A lone phenylalanine sits in a loop of the bacterial transcriptional regulator MraZ, at a site that mixes hydrophobic, polar and charged side chains. MraZ is the target here, and the binder is a helical minibinder of 90 residues.

Target sequence: MFRGINAITIDTKGRLAIPTRYRSALGAEDKIPLVVTIDTEETCLLLYTAAQWQIIEDNLQKLPSFNAAARRIQRLLIGHATDVEVDANGRVLLPTVLRNYAKLEKDVVMIGQGNKFEVWNKELWESKREQWLAEEASMTDGLPEEMKTFSL

Starting binder: SEDEYILAMIMLALAFLNREEIREFRDFLKKAVSSGNAEEELEKYFIAQARKLGFSKKRAREFARVLARMMKENRREFRKFLRFVEKLLQ

Modelled complex:
């Protein structure tokens, strides 16, 4: 569904513009409900449609209580989940607590990743991409073309 | 433990799948349990899923190792894991 790497900026209030190529997939409504949360393994934010997040949250609530690590990660994911909406100008406000978690600065990378977006600090993303490319080069051929490209 | 954390990550990855994907995984698991080379089949499966689910090939191999070990050495824990997978399909 969502794919591609986009170099974008966040304004001083923490708003970013959703790339126009994704607008049709998000719907035609004036205010599109999304959910933003943290990634617990990477220093980035995850952004889902509210409908998709509801499915994920229902599944997360079924995690067994006997695995303490799973329960801890569930608490972090659901506890940071914040309703946001894409406004009429195609912008979304990212909460300050979440921007601080992901170390977001003016320059960010938004990545379409199937049913979600990831939002990364641009410099952290570039460092991670180089790390992943180096790991793949030592084991197999290089990554797919879209993993090597980001919008400026 | 490290294996307990890896199992948590497997369960979390499954929670982010849709019903059809979870059903496919369950059916794959049932076939792999009767296989003589379960770890190899699990590794191929998780590597194929890695790009879709956003985890590394190293992580995919860890997932396969932990599940294969459970199948072989800790059937009680493996049955609990299967019940979780079935619960997602309810």
């Amino acid at each position: 569904m969502f794919r591609g790497i986009n170099a974008i900026t966040i304004d001083t209030k923490g708003r970013l513009a959703i790339p126009t190529r994704y607008r049709s997939a998000l719907g035609a409504e004036d205010k599109i409900p999304l959910v933003v949360t943290i990634d617990t393994e990477e220093t980035c934010l995850l952004l889902y449609t509210a409908a998709q997040w509801q499915i994920i949250e229902d599944n997360l609530q079924k995690l067994p209580s006997f695995n303490a690590a799973a329960r801890r990660i569930q608490r972090l994911l659901i506890g940071h989940a914040t309703d946001v909406e894409v406004d009429a100008n195609g912008r979304v406000l990212l909460p300050t607590v979440l921007r601080n978690y992901a170390k977001l600065e003016k320059d960010v990378v938004m990545i379409g990743q199937g049913n979600k977006f990831e939002v990364w600090n641009k410099e952290l993303w570039e460092s991670k991409r180089e790390q992943w490319l180096a790991e793949e080069a030592s084991m197999t051929d290089g990554l797919p073309e879209e993993m090597k490209t980001f919008s400026l | 433990s490290e294996d307990e954390y890896i199992l948590a990550m497997i369960m979390l990855a499954l929670a982010f799948l849709n019903r059809e994907e979870i059903r496919e995984f369950r059916d794959f698991l049932k076939k792999a349990v009767s296989s003589g080379n379960a770890e190899e089949e699990l590794e191929k499966y998780f590597i194929a899923q890695a790009r879709k689910l956003g985890f590394s090939k190293k992580r995919a191999r860890e997932f396969a190792r932990v599940l294969a070990r459970m199948m072989k050495e800790n059937r009680r824990e493996f049955r609990k894991f299967l019940r979780f997978v079935e619960k997602l399909l309810q």

Every structure and outcome below comes from computation, not measurement. Each variant adds one binder mutation to the template, meaning the best design so far, and is compared with it.

What is L88Q likely to do to binding?

Result: Likely diminish it greatly, so the template stays. In helix 5, binder L88 rests against target N59 and K62. Glutamine puts a polar amide in place of that hydrophobic surface, which may explain the loss, but the variant cannot be placed reliably on the target, so its contacts are unknown.

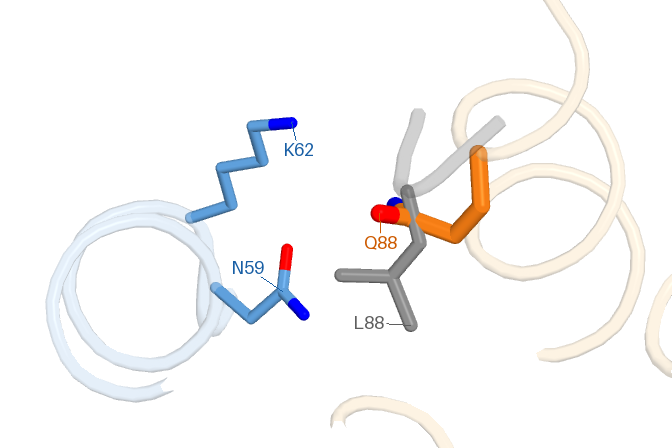
L88Q beside target N59 and K62, with the old side chain gray, the new one orange and target residues blue. Each close-up shows one of several predicted models, with close polar atoms joined by dashes; the text follows the consensus of the predictions, so the two can differ.

Would dropping F16N from the panel mean missing a better predicted binder?

Result: Yes, keep it; predicted binding is far better, and this variant becomes the template. At the end of helix 1, binder F16 lies against target Y48, I56 and L77. Asparagine still touches I56 and adds a hydrogen bond to target N115 and a backbone hydrogen bond with target Q52. Binder K52 also pairs backbones with N115, while binder K57 loses its salt bridge to target E136. A polar side chain seems to suit this partly polar patch.

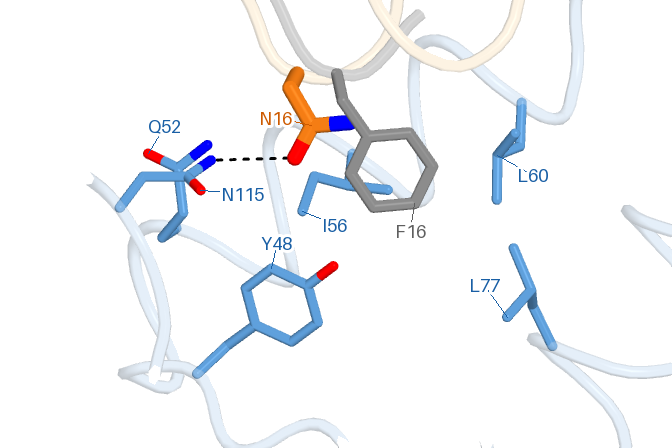
F16N with target Y48, Q52, I56, L60, L77 and N115.

Were the binder to carry A15F, how would it fare relative to the template?

Result: Likely far worse, so alanine stays. Binder A15, in helix 1, touches target L60 and makes a backbone hydrogen bond with target N59. Phenylalanine contacts both and reaches target L63, but that bond disappears, and binder N16 loses target Q52 and I56. The ring probably keeps the helix from seating closely.

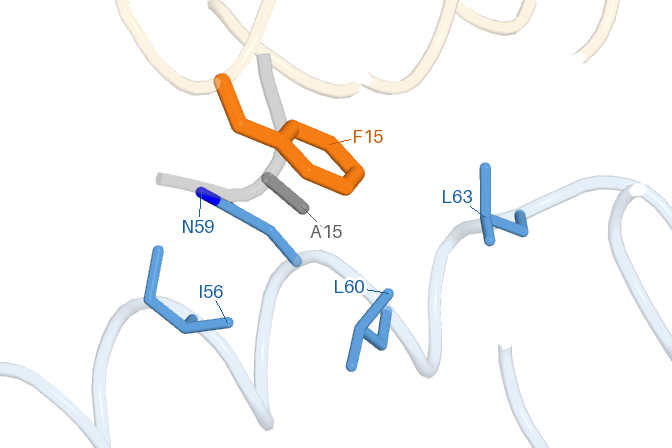
A15F with target I56, N59, L60 and L63.

Does A8G reduce predicted binding?

Result: No, predicted binding holds about level, and the template is unchanged. Binder A8, in helix 1, nestles against target A69 and A70, whereas glycine only grazes target N67 and A70. Binder Y5 and M9 also lose their packing against target E41. The alanine methyl group apparently contributes little.

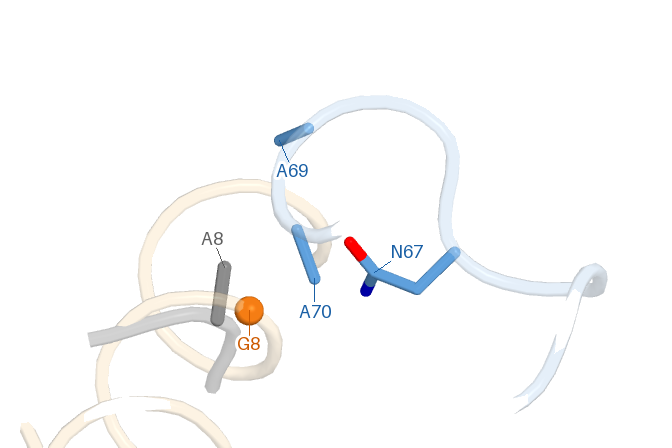
A8G with target N67, A69 and A70.

Should I expect N16H to boost binding?

Result: No, expect little change; the template keeps N16. Histidine preserves the contacts with target Q52 and I56, and hydrogen-bonds to target Y48 instead of N115. Binder K52 also loses its bond to N115. Since histidine is a ring too, its advantage over the original phenylalanine plausibly lies in polarity and hydrogen bonding.

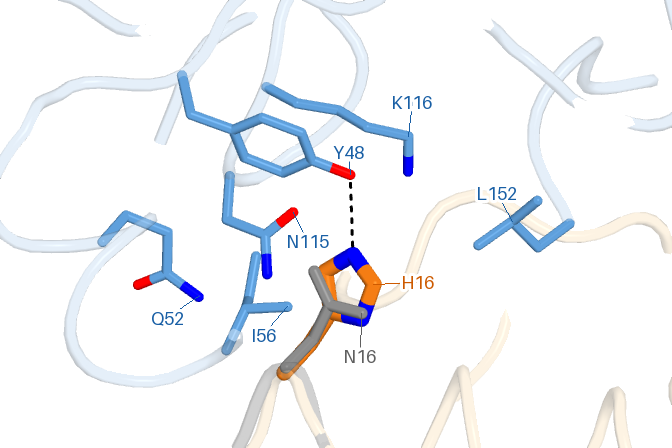
N16H with target Y48, Q52, I56, N115, K116 and L152.

What is L53W likely to do to binding?

Result: Likely diminish it, so leucine is retained. Binder L53, in helix 3, makes a backbone hydrogen bond with target K116, while tryptophan finds no lasting contact. Binder A15, N16 and L17 each lose a contact as well, suggesting that an aromatic ring here disturbs how helix 3 and the end of helix 1 meet the target.

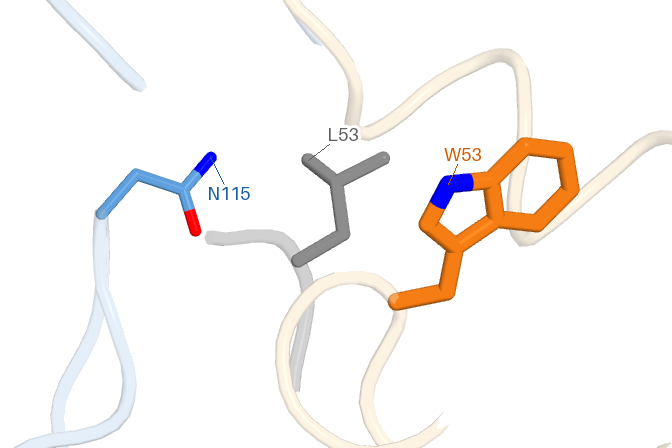
L53W with target N115.

Would leaving out L17S mean missing a better predicted binder?

Result: No, drop it; predicted binding declines. Binder L17, in the loop after helix 1, forms a backbone hydrogen bond with target N59, which serine merely brushes. Neighboring binder N16 rearranges its hydrogen bonds too. The leucine side chain may help hold this stretch of backbone in position.

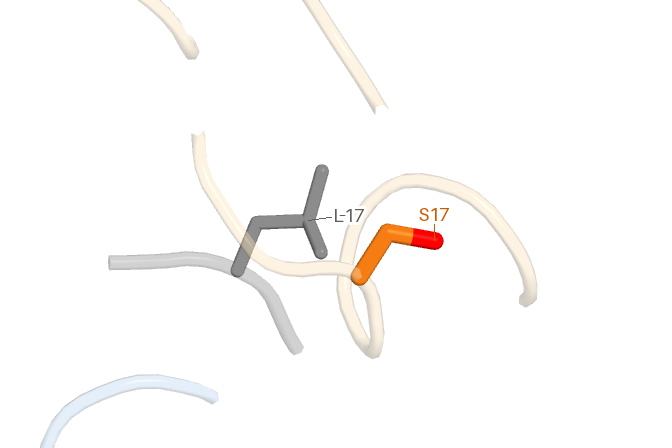
L17S, with no target residue near enough to be drawn.

If the binder carried F84R, how would it compare with the template?

Result: Likely worse, and the mutation is set aside. Binder F84, in helix 5, covers target K62, L63 and P64; arginine meets target L63 and F66. Binder L88 gains contacts, but binder M11 and K80 lose some. A flexible, charged side chain is probably a poorer cover for this largely nonpolar surface.

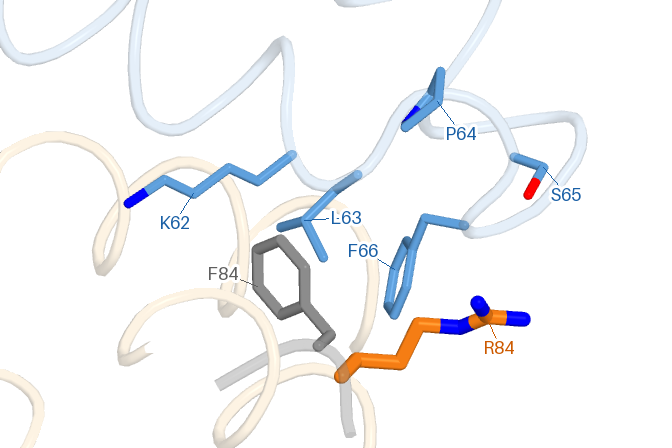
F84R with target K62, L63, P64, S65 and F66.

Does A15T weaken predicted binding?

Result: Yes, predicted binding falls sharply, so the template stands. The binder shifts on the target, and threonine leans on target N59 and K62, without alanine's backbone hydrogen bond or its contact with target L60. Binder N16 again loses target Q52 and I56. Even a modest, branched side chain appears to be too much here.

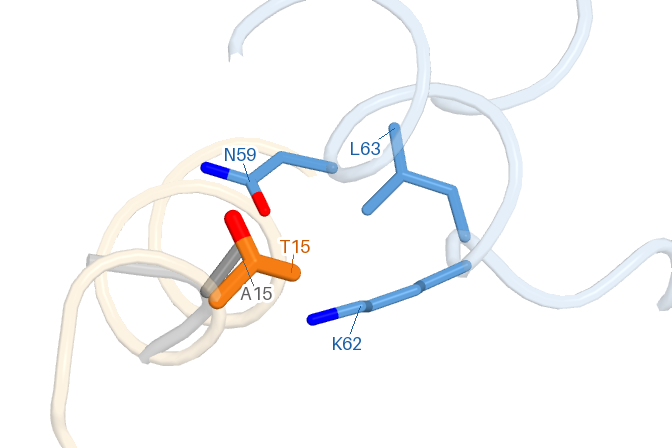
A15T with target N59, K62 and L63, the old binder overlaid on the new pose.

Should I expect stronger binding from L12P?

Result: No, expect a steep decline; leucine stays. Binder L12 touches target I73, and proline touches both I73 and target L77. However, proline lacks the backbone NH that a helix needs and probably distorts helix 1. That would fit binder Y5 losing target E41 and binder M11 losing target P64.

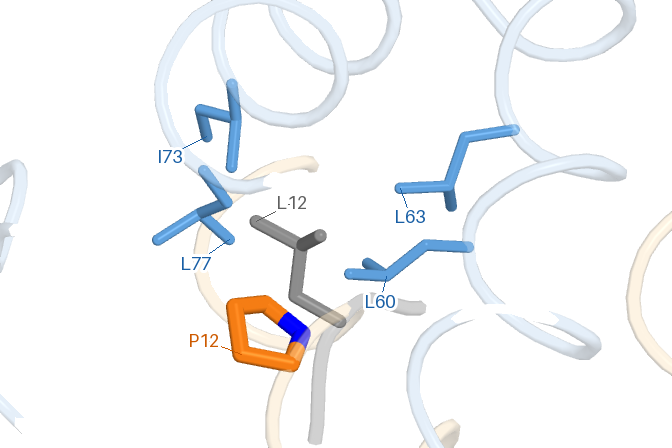
L12P with target L60, L63, I73 and L77.

What is M9R likely to do to binding?

Result: Likely enhance it, and F16N/M9R becomes the template. Binder M9, in helix 1, simply lies against target E41. Arginine keeps that contact, forms a salt bridge with E41 and hydrogen-bonds to target T40. Matching the acidic loop with a positive charge seems to outweigh the contacts that binder M11 loses with target P64 and N67.

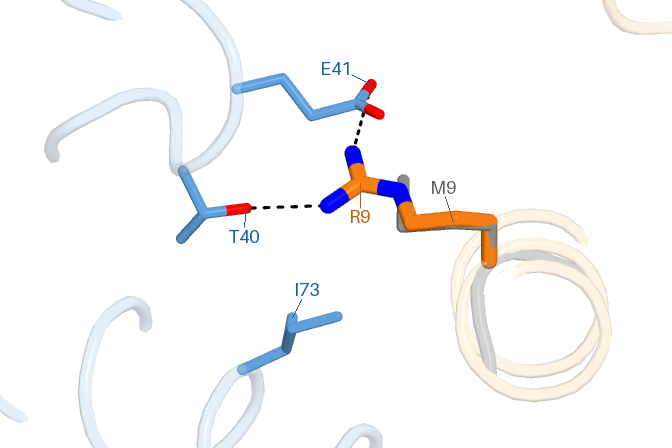
M9R with target T40, E41 and I73.

Would dropping A38P from the panel mean missing a better predicted binder?

Result: No, it is predicted to bind about the same and is not carried forward. Binder position 38 lies in helix 3, where neither alanine nor proline keeps up any contact with the target. This proline is presumably tolerated because it sits away from the binding surface.

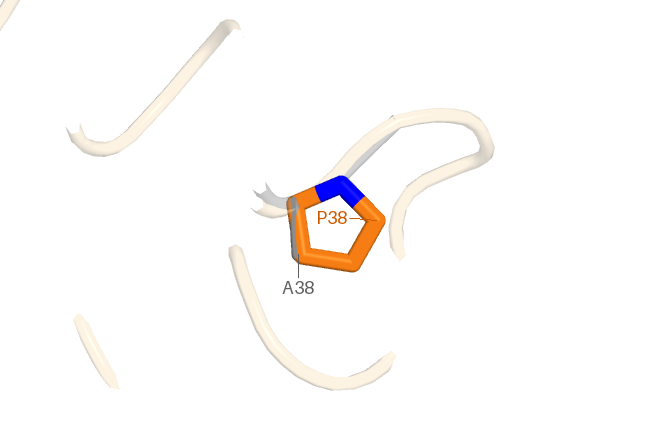
A38P, with no target residue near enough to be drawn.

Were the binder to carry Q90R, how would it fare against the template?

Result: Likely on par, so glutamine remains. Binder Q90 ends the chain and only skims target K62, as does arginine. Neither side chain seems engaged enough for the change in charge to matter.

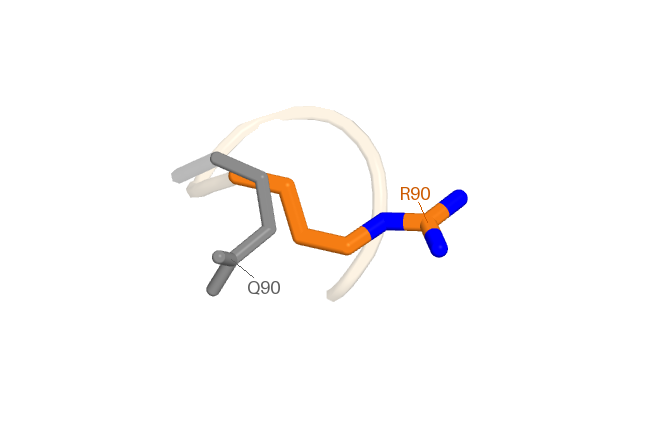
Q90R, with no target residue close enough to appear.

Does A8Y reduce predicted binding?

Result: Yes, the predicted loss is large, and alanine is kept. Tyrosine contacts target A70 and I73 instead of A69 and A70. Binder E4 changes how it hydrogen-bonds to target N67, and binder K52 loses its backbone pairing with target N115. Since glycine is tolerated here, the likely problem is a lack of room.

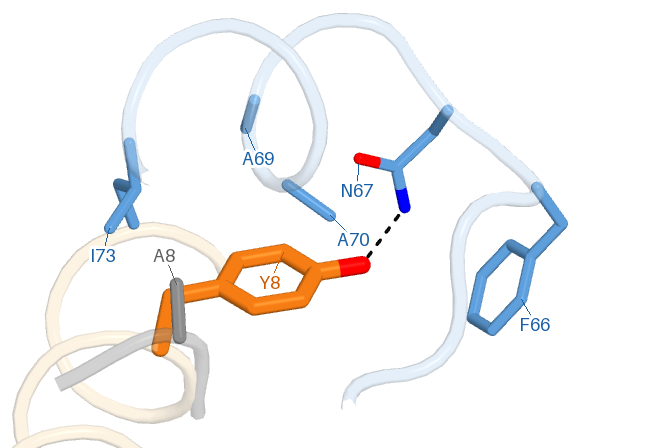
A8Y with target F66, N67, A69, A70 and I73.

Should I expect L53F to boost binding?

Result: No, expect a large decline; the template keeps leucine. Like tryptophan, phenylalanine gives up the backbone hydrogen bond with target K116 and has no stable contact. Binder N16 and L17 lose their bonds to target Q52, N115 and N59, although binder K57 gains target E136 and M139. Aromatic shape seems unsuitable here, but the contacts do not clearly explain why the smaller ring costs more.

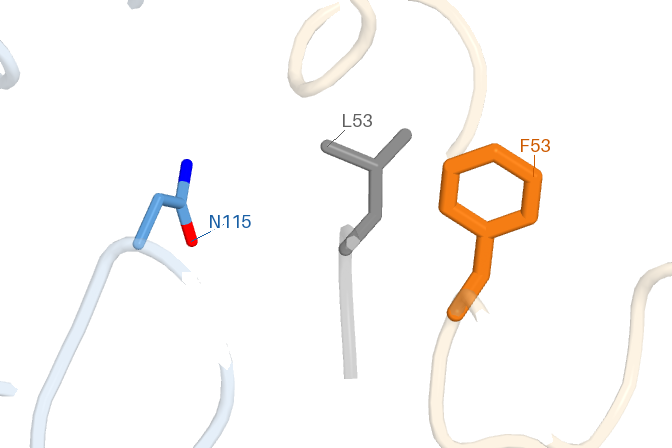
L53F with target N115.

The best design overall is M9R/F16N, which has a confidently modelled interface and is predicted to bind far better than the starting binder.

Final binder: SEDEYILARIMLALANLNREEIREFRDFLKKAVSSGNAEEELEKYFIAQARKLGFSKKRAREFARVLARMMKENRREFRKFLRFVEKLLQ

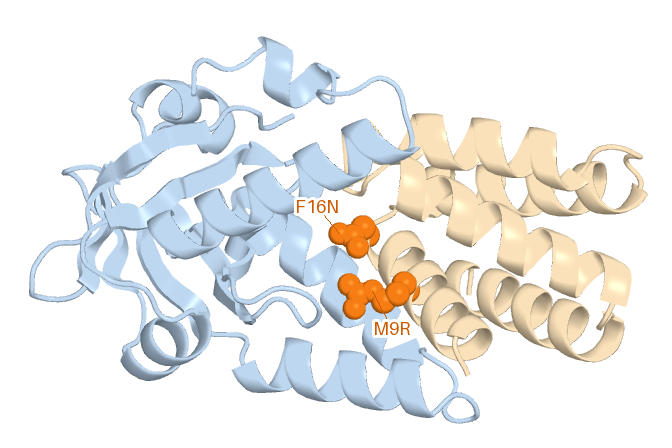
The final complex, with the target pale blue, the binder pale orange and the side chains changed by M9R/F16N as orange spheres.

The predictions favor a binder that seats helix 1 closely against MraZ, supported by helices 3 and 5. On helix 1, they favor arginine at position 9, facing target T40 and E41, and a polar, hydrogen-bonding side chain at 16, either asparagine or histidine, near target Q52 and I56. Binder positions 8 and 15 do best when small: alanine or glycine at 8, and alanine at 15. Leucine is preferred at binder 12, facing target I73 and L77, and at 17 and 53, where it may support backbone hydrogen bonds with target N59 and K116. On helix 5, hydrophobic F84 and L88 are favored against target N59, K62 and L63.

The predictions argue against added bulk at binder positions 8 and 15, proline at 12, phenylalanine at 16, serine at 17, aromatic rings at 53, and polar or charged replacements at 84 and 88. The mutations tried at 38 and 90, which have little or no contact with the target, leave predicted binding about where it is.